A serine in a glycine- and proline-rich loop is the landmark of this site on the FKBP-type prolyl isomerase domain of Kluyveromyces lactis FK506-binding protein 2. The binder is an antibody Fv whose chains both reach that serine. All structures and outcomes described here are computed predictions, judged at the interface, rather than measurements.

Target sequence: GDVVSVHYTGKLRDSGEIFDSSYNRGVPIQFKLGYSQVISGWDQGILGMCIGEGRTLHIPSELGYGSRGAGSVIPPDADLIFETELVDIQ

Starting Fv, numbered sequentially along each chain: VH: QVQLVQSGAEVKKPGASVKVSCKASGYTFTDFEIHWVRQAPGQGLEWMGRIFAKSGDTKYAPRLQDRVTMTRDTSTSTVYMELSSLRSEDTAVYYCARGTLYGVDYWGQGTTVTVSS VL: DVVMTQSPLSLPVTLGQPASISCKSSQSLEDDQGNSHLNWFQQRPGQSPRRLIYWGSNRASGVPDRFSGSGSGTDFTLKISRVEAEDVGVYYCMQLDYSSSTFGQGTRLEIK

Computed backbone of the complex, before any changes:
Amino acid sequence: GDVVSVHYTGKLRDSGEIFDSSYNRGVPIQFKLGYSQVISGWDQGILGMCIGEGRTLHIPSELGYGSRGAGSVIPPDADLIFETELVDIQ
Amino acid sequence: QVQLVQSGAEVKKPGASVKVSCKASGYTFTDFEIHWVRQAPGQGLEWMGRIFAKSGDTKYAPRLQDRVTMTRDTSTSTVYMELSSLRSEDTAVYYCARGTLYGVDYWGQGTTVTVSS
Amino acid sequence: DVVMTQSPLSLPVTLGQPASISCKSSQSLEDDQGNSHLNWFQQRPGQSPRRLIYWGSNRASGVPDRFSGSGSGTDFTLKISRVEAEDVGVYYCMQLDYSSSTFGQGTRLEIK
Repeated sequence: GDVVSVHYTGKLRDSGEIFDSSYNRGVPIQFKLGYSQVISGWDQGILGMCIGEGRTLHIPSELGYGSRGAGSVIPPDADLIFETELVDIQ
Repeated sequence: QVQLVQSGAEVKKPGASVKVSCKASGYTFTDFEIHWVRQAPGQGLEWMGRIFAKSGDTKYAPRLQDRVTMTRDTSTSTVYMELSSLRSEDTAVYYCARGTLYGVDYWGQGTTVTVSS
Repeated sequence: DVVMTQSPLSLPVTLGQPASISCKSSQSLEDDQGNSHLNWFQQRPGQSPRRLIYWGSNRASGVPDRFSGSGSGTDFTLKISRVEAEDVGVYYCMQLDYSSSTFGQGTRLEIK
């Protein structure tokens, strides 16, 4: 239920292609944990992190973008890897 | 600041090939994809394809897939688009543009390719 | 291939009046997170396109707030609340997909 600020780099597991990174934008993403504001692999995988903690999340496609994929960069059925860093909890 | 600087204008005869370059700066080249889009005189934008800079993996528009090749050189942060078997209808301005999960954000200045007898 | 259909194709507008451009896709552009992968671009005469809107409704950095996007799934609208002389140009919607991306035909905005 906390509002968290997270820095991340997301890549496709099979190819290693980076599809998104908060570091390229210079600001962390903020969201309410556990409220489906992000892919479910994040709601599950970030739970219990401490401020300053880094965590590598291995997210199967069903907890990510599923069979639809997303935009030009995430294919259908893509397994994802996120390097995350919890920056702040409000 | 992000910049995409393309090679200069080209004049070609039918049946030839053209290779247009797009040099990226101001960002981590291998973190993004590059799209190619062309625009014939007086016409709309036509998506040609895109390349992932890190892997070199490509997707091409079905209408062009037999004639277009995209490559990149990570050491120079440069993407190339080559179009073969040129016809007069390939006369267009060719743009490169950076692609992200959010879509296409930054565009090159365009490269005019003229195909004439 | 996803077909993107814009209307109108020609849009004469009086300075200071609102303008509205429709873009419809043959398939839903929405991902599992509810984000619609649609960009809007402005192309002024003689210039490269410039992104106005991403994900259907998010204004890109540096774009004046008189530009807004709405819609989701298959039906999208770009609005200009008060048209200025500098808004003359052609407006395009673009869908982005992993295998293939496509543009609408363009809408030419002119001051009448």

The serine, target Ser72, lies just before the hydrophobic run Val73 to Pro76. Elsewhere on the target, the heavy chain meets Glu17, Asp20, Asn24 and Arg25, and the light chain meets Ile39, Tyr65 and Arg68. Each design is made from the best so far, called the parent sequence.

## Design 1

With heavy-chain F32Y and light-chain L96D/Y98W installed, the Fv is predicted to be a far inferior binder. Heavy-chain Tyr32 only grazes target Asn24, and heavy-chain hydrogen bonds to Asn24 and Arg25 disappear. In CDR-L3, Asp96 lies against target Gly71 instead of Ser72, while Trp98 trades target Ile74 for Pro76. No single edit can be blamed.

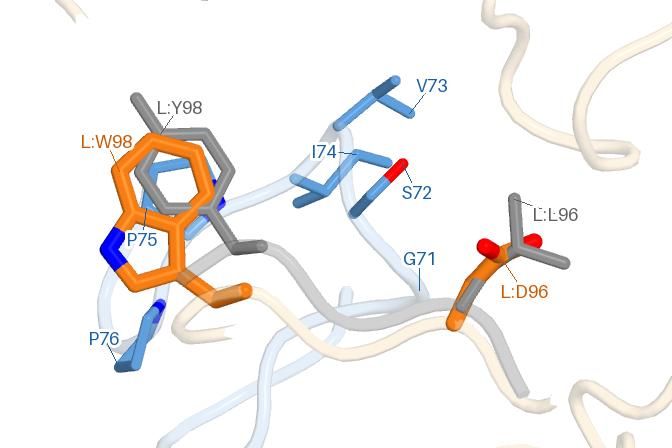
Light-chain L96D/Y98W beside target Gly71 to Pro76, with old side chains gray, new ones orange and target residues blue. Dashes in these pictures mark polar contacts in a single prediction; the text goes by what most predictions agree on, which may be fewer bonds.

## Design 2

Heavy-chain S55N with light-chain E30W/Q33L is computed to fall far short of the parent sequence. All three original residues make hydrogen bonds, to target Glu17, Arg68 and the Ile39 backbone respectively. Leucine cannot replace a side-chain hydrogen bond, which may contribute, but the variant has no reliable pose to inspect.

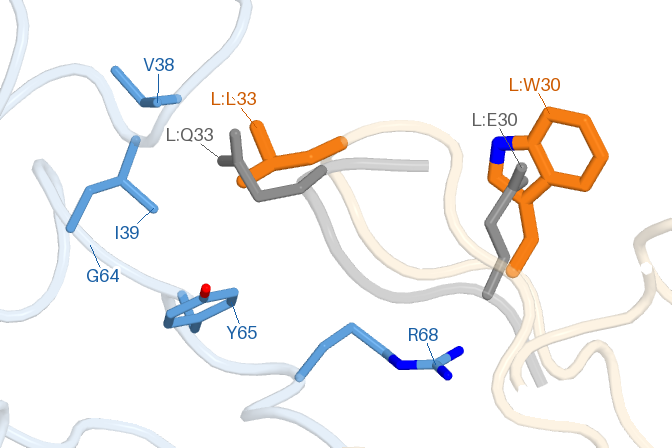
Light-chain E30W/Q33L laid onto the parent pose, near target Ile39, Tyr65 and Arg68.

## Design 3

With heavy-chain S55R, predicted affinity decreases sharply. Ser55 in CDR-H2 hydrogen-bonds to target Glu17, whereas arginine rests against Ser15 and Glu17 without that bond. A small, well-placed hydroxyl appears to be worth more here than an opposite charge.

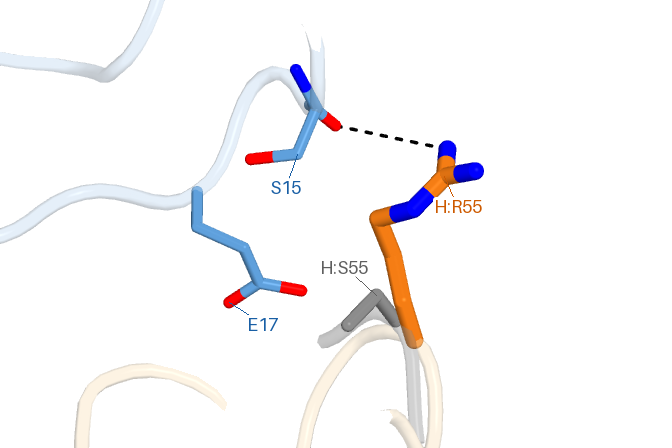
Heavy-chain S55R beside target Ser15 and Glu17.

## Design 4

With light-chain L29A/S101A, the modelled association seems to deteriorate greatly. Leu29 in CDR-L1 has no consistent target contact, and Ser101 in CDR-L3 only brushes target Ser72, yet the variant cannot be placed with confidence. The contacts do not explain this; one or both residues may support the shape of the antibody's loops.

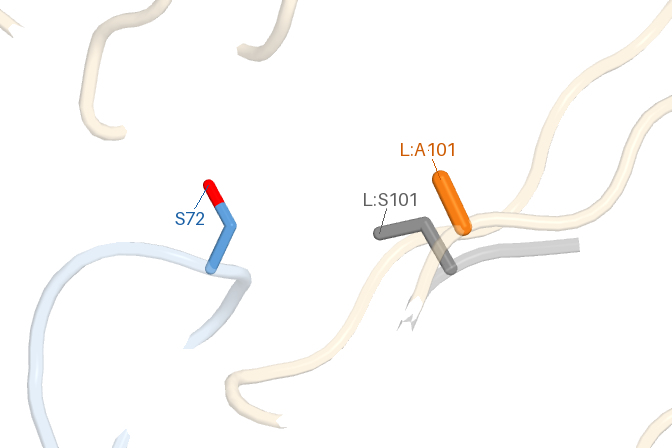
Light-chain S101A beside target Ser72.

## Design 5

Carrying light-chain D32Y/Y98T, the Fv is expected to prove a much poorer binder. Asp32 only skirts the target, but Tyr98 covers target Ser72 to Pro75 and bonds to Gly71 backbone to backbone. No dependable pose emerges. Threonine may be too small to cover that loop, although the bulk added at position 32 could also matter.

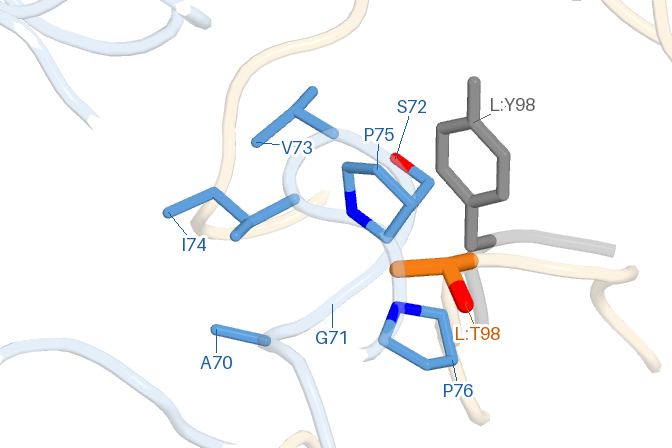
Light-chain Y98T laid onto the parent pose, against target Ala70 to Pro76.

## Design 6

The heavy-chain pair H35K/D57N outperforms the parent sequence in the prediction and is carried forward. Lys35 in CDR-H1 hydrogen-bonds to target Ser72, which histidine scarcely reaches, though heavy-chain Arg50 loses its bond to that serine's backbone. In CDR-H2, Asn57 removes a negative charge close to target Glu17. Either the new bond or the relief of repulsion could account for the gain.

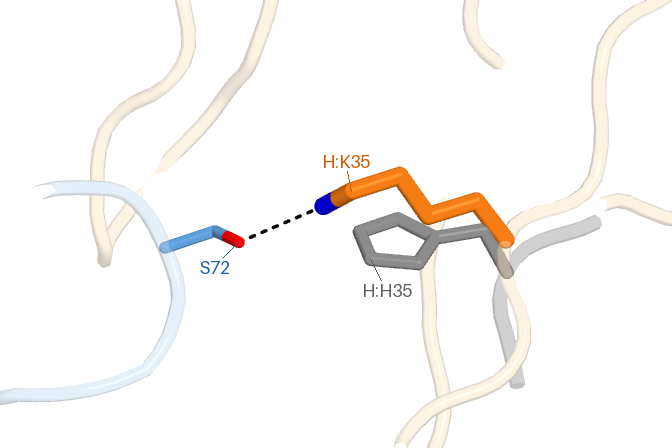
Heavy-chain H35K beside target Ser72.

## Design 7

Given heavy-chain L101Y and light-chain E30W, affinity is expected to drop steeply. Leu101 in CDR-H3 sits among target Asp20, Ala70, Val73 and Ile74; tyrosine gains a hydrogen bond to Tyr65 but leaves Ala70. Light-chain position 30 loses its backbone bond to target Arg68, and light-chain Asp32 no longer rests on that arginine. The losses apparently outweigh the gains, which include a bond from light-chain Gln33 to target Ile39.

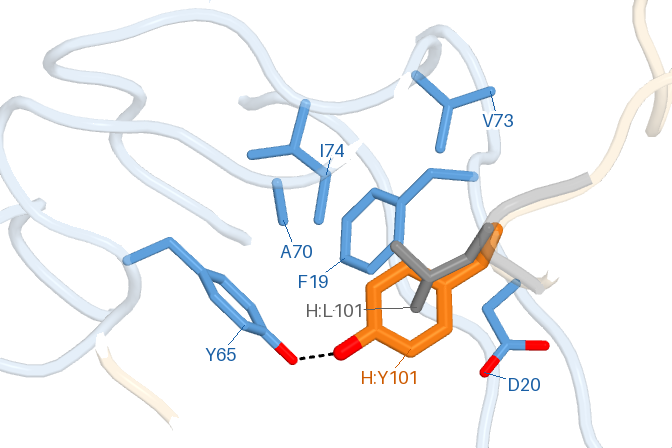
Heavy-chain L101Y among target Asp20, Tyr65, Ala70, Val73 and Ile74.

## Design 8

With heavy-chain F32W, the computed association seems to deteriorate severely. Phe32 in CDR-H1 lies against target Asn24, and the tryptophan variant finds no trustworthy pose. Together with the tyrosine in design 1, this suggests little room for anything larger than phenylalanine.

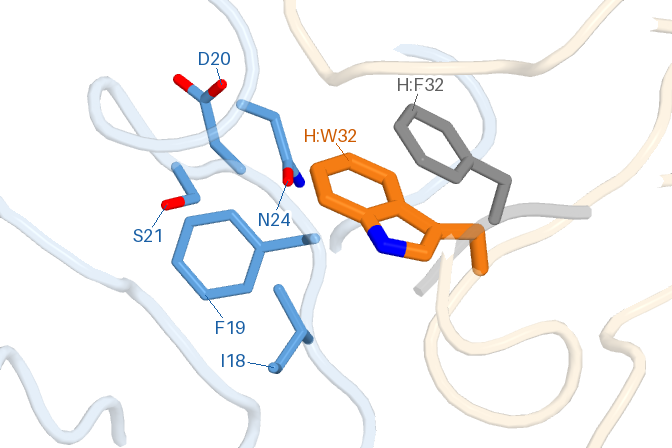
Heavy-chain F32W near target Ile18, Asp20 and Asn24.

## Design 9

With heavy-chain Y102R installed, the Fv is predicted to be a roughly equivalent binder, and the parent sequence stays. Tyr102 in CDR-H3 touches and hydrogen-bonds to target Asp20. Arginine instead lies against target Arg25, despite their like charges. Light-chain Gln33 gains a bond to the target Ile39 backbone, which may compensate, but the contacts do not fully explain the tolerance.

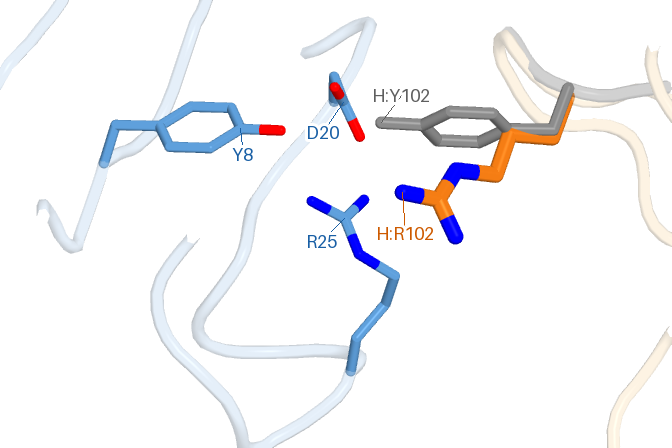
Heavy-chain Y102R near target Tyr8, Asp20 and Arg25.

## Design 10

Light-chain Y98W alone is computed to outperform the parent sequence, and it is kept. Tryptophan preserves the backbone bond to target Gly71 and the packing on Val73 to Pro75, while extending to Leu12 and Pro76. Its larger ring probably covers this hydrophobic patch more completely. The setback in design 1 therefore more likely reflects the accompanying edits, although the parent sequence differs.

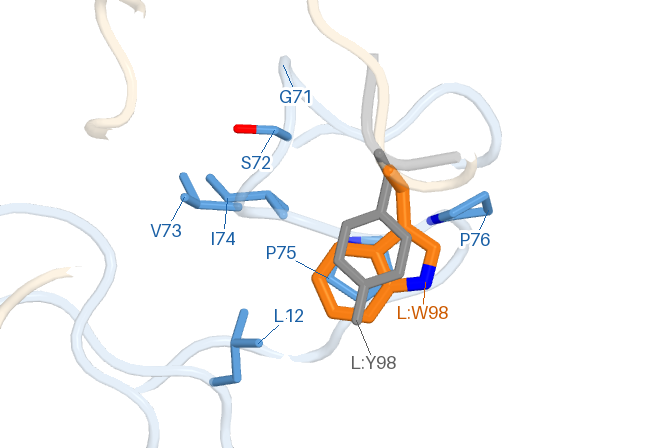
Light-chain Y98W against target Leu12 and Gly71 to Pro76.

## Design 11

With heavy-chain T28Y/R50N/S55Y, predicted affinity decreases greatly. Thr28 and Arg50 make only glancing contact with target Asn24 and Ser72, whereas Ser55 bonds to target Glu17 through both backbone and side chain. Replacing Ser55 is a plausible cause, but the edits are not separated and the pose is uncertain.

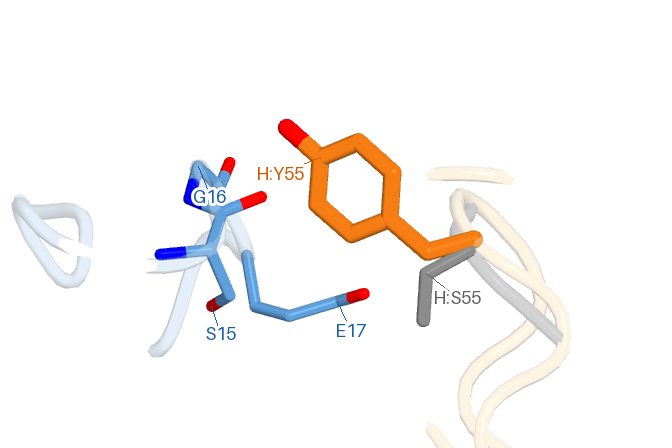
Heavy-chain S55Y laid onto the parent pose, beside target Ser15, Gly16 and Glu17.

## Design 12

With heavy-chain S55D, the modelled association seems to weaken drastically, leaving no convincing pose. Aspartate replaces a hydrogen-bond donor with a negative charge beside target Glu17. Since arginine also fares badly, the requirement is probably serine's size and hydroxyl, beyond any question of charge.

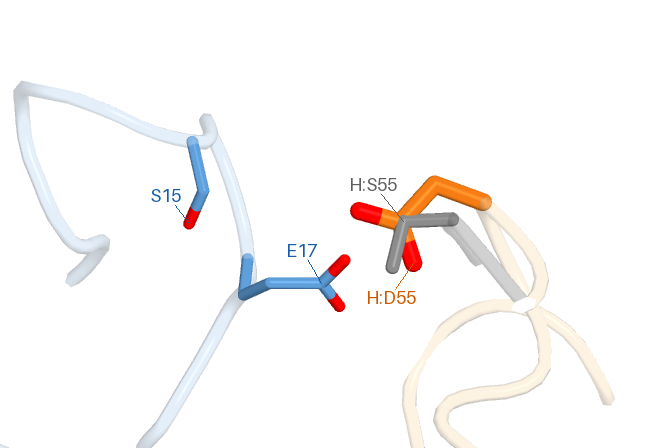
Heavy-chain S55D laid onto the parent pose, beside target Ser15 and Glu17.

## Design 13

With heavy-chain D31F/K35H/K54R in place, the Fv is expected to be a far inferior binder. The replaced residues hydrogen-bond to target Asn24, Ser72 and the Gly16 backbone respectively. Disturbing them together may cost too much, but the new complex is too uncertain to show which matters.

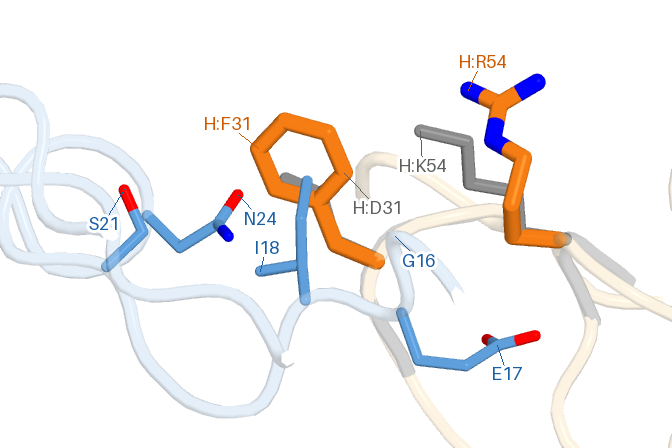
Heavy-chain D31F/K54R laid onto the parent pose, near target Gly16, Ile18 and Asn24.

## Design 14

Heavy-chain E33Q with light-chain D32N/G56A surpasses the parent sequence in the prediction and replaces it. In CDR-L1, Asp32 merely rests against target Tyr65 and Arg68, whereas Asn32 hydrogen-bonds to the backbone of Gly64 and Tyr65, plausibly because an amide can donate to carbonyls. Heavy-chain Gln33 bonds to the backbone of target Ser72, where glutamate engages the side chain. Light-chain Gln33 also regains its bond to target Ile39, while position 56 in CDR-L2 remains without stable contact. The credit belongs to the set.

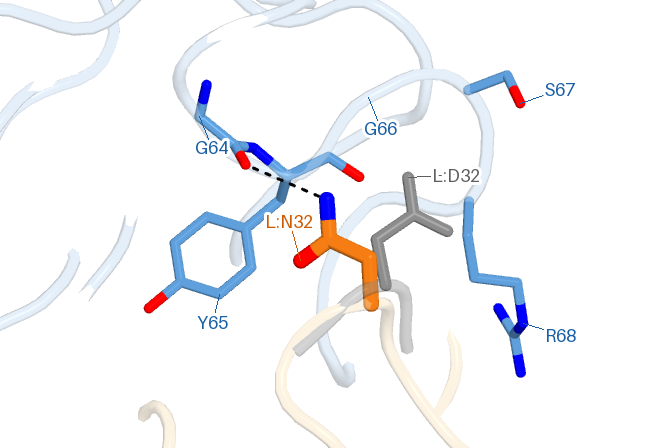
Light-chain D32N beside target Gly64 to Arg68.

## Design 15

Given heavy-chain D31F and light-chain N32D, affinity is predicted to fall sharply. Phe31 touches target Ile18 and Asn24 but lacks aspartate's hydrogen bond to Asn24. The restored light-chain Asp32 loses the bonds to the target Gly64 and Tyr65 backbone. Both edits remove polar links, so either could be responsible.

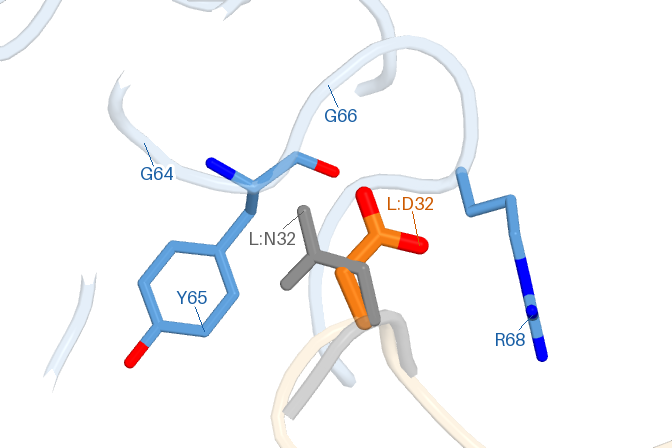
Light-chain N32D beside target Gly64, Tyr65, Gly66 and Arg68.

## Design 16

With heavy-chain K35E, the computed association seems to hold, and the parent sequence is retained. Glutamate loses lysine's bond to target Ser72, and nearby contacts rearrange: heavy-chain Gln33 also lets go of that serine, heavy-chain Arg50 settles against it, and heavy-chain Asn57 bonds to target Glu17. The lysine thus appears dispensable, hinting that D57N matters in design 6.

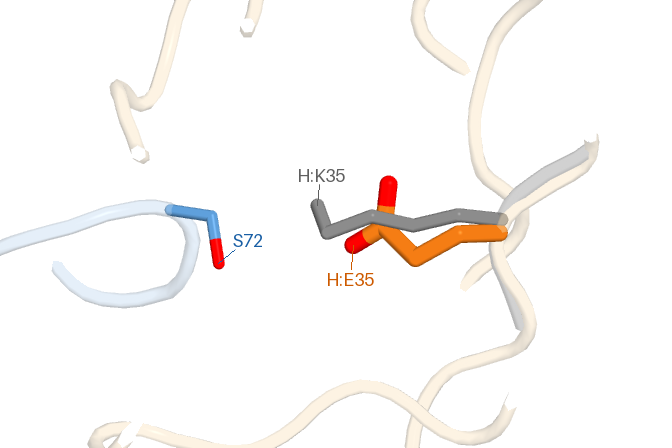
Heavy-chain K35E beside target Ser72.

## The resulting Fv

Design 14 is the best overall, with a confidently modelled interface and predicted binding far better than at the start. It carries heavy-chain E33Q/H35K/D57N and light-chain D32N/G56A/Y98W.

Final sequence: VH: QVQLVQSGAEVKKPGASVKVSCKASGYTFTDFQIKWVRQAPGQGLEWMGRIFAKSGNTKYAPRLQDRVTMTRDTSTSTVYMELSSLRSEDTAVYYCARGTLYGVDYWGQGTTVTVSS VL: DVVMTQSPLSLPVTLGQPASISCKSSQSLEDNQGNSHLNWFQQRPGQSPRRLIYWASNRASGVPDRFSGSGSGTDFTLKISRVEAEDVGVYYCMQLDWSSSTFGQGTRLEIK

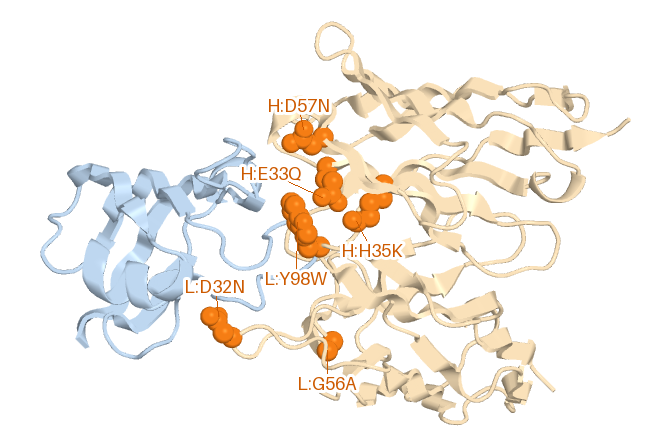
The final complex, with the target pale blue, the binder pale orange and side chains that differ from the start as orange spheres.

## What the target wants

The predictions favor broad hydrophobic cover on the target loop from Ala70 to Pro76. Tryptophan at light-chain 98 is the one improvement isolated by a single edit, and leucine at heavy-chain 101 meets the same loop.

Around this patch they favor well-placed hydrogen bonds: serine at heavy-chain 55 for target Glu17, and aspartate at heavy-chain 31, beside phenylalanine at 32, for target Asn24. Neutral amides appear preferable to acids at heavy-chain 33 and 57 and light-chain 32, although each is tested only alongside other edits. Glutamine at light-chain 33 supplies a further link to the target backbone. Heavy-chain 35 and 102 are more permissive, accepting glutamate and arginine respectively.

The predictions argue against charge or bulk at heavy-chain 55 and larger rings at heavy-chain 32. Less directly, they also discourage phenylalanine at heavy-chain 31, tryptophan at light-chain 30, a small residue at light-chain 98, and trimming light-chain 29 and 101 together.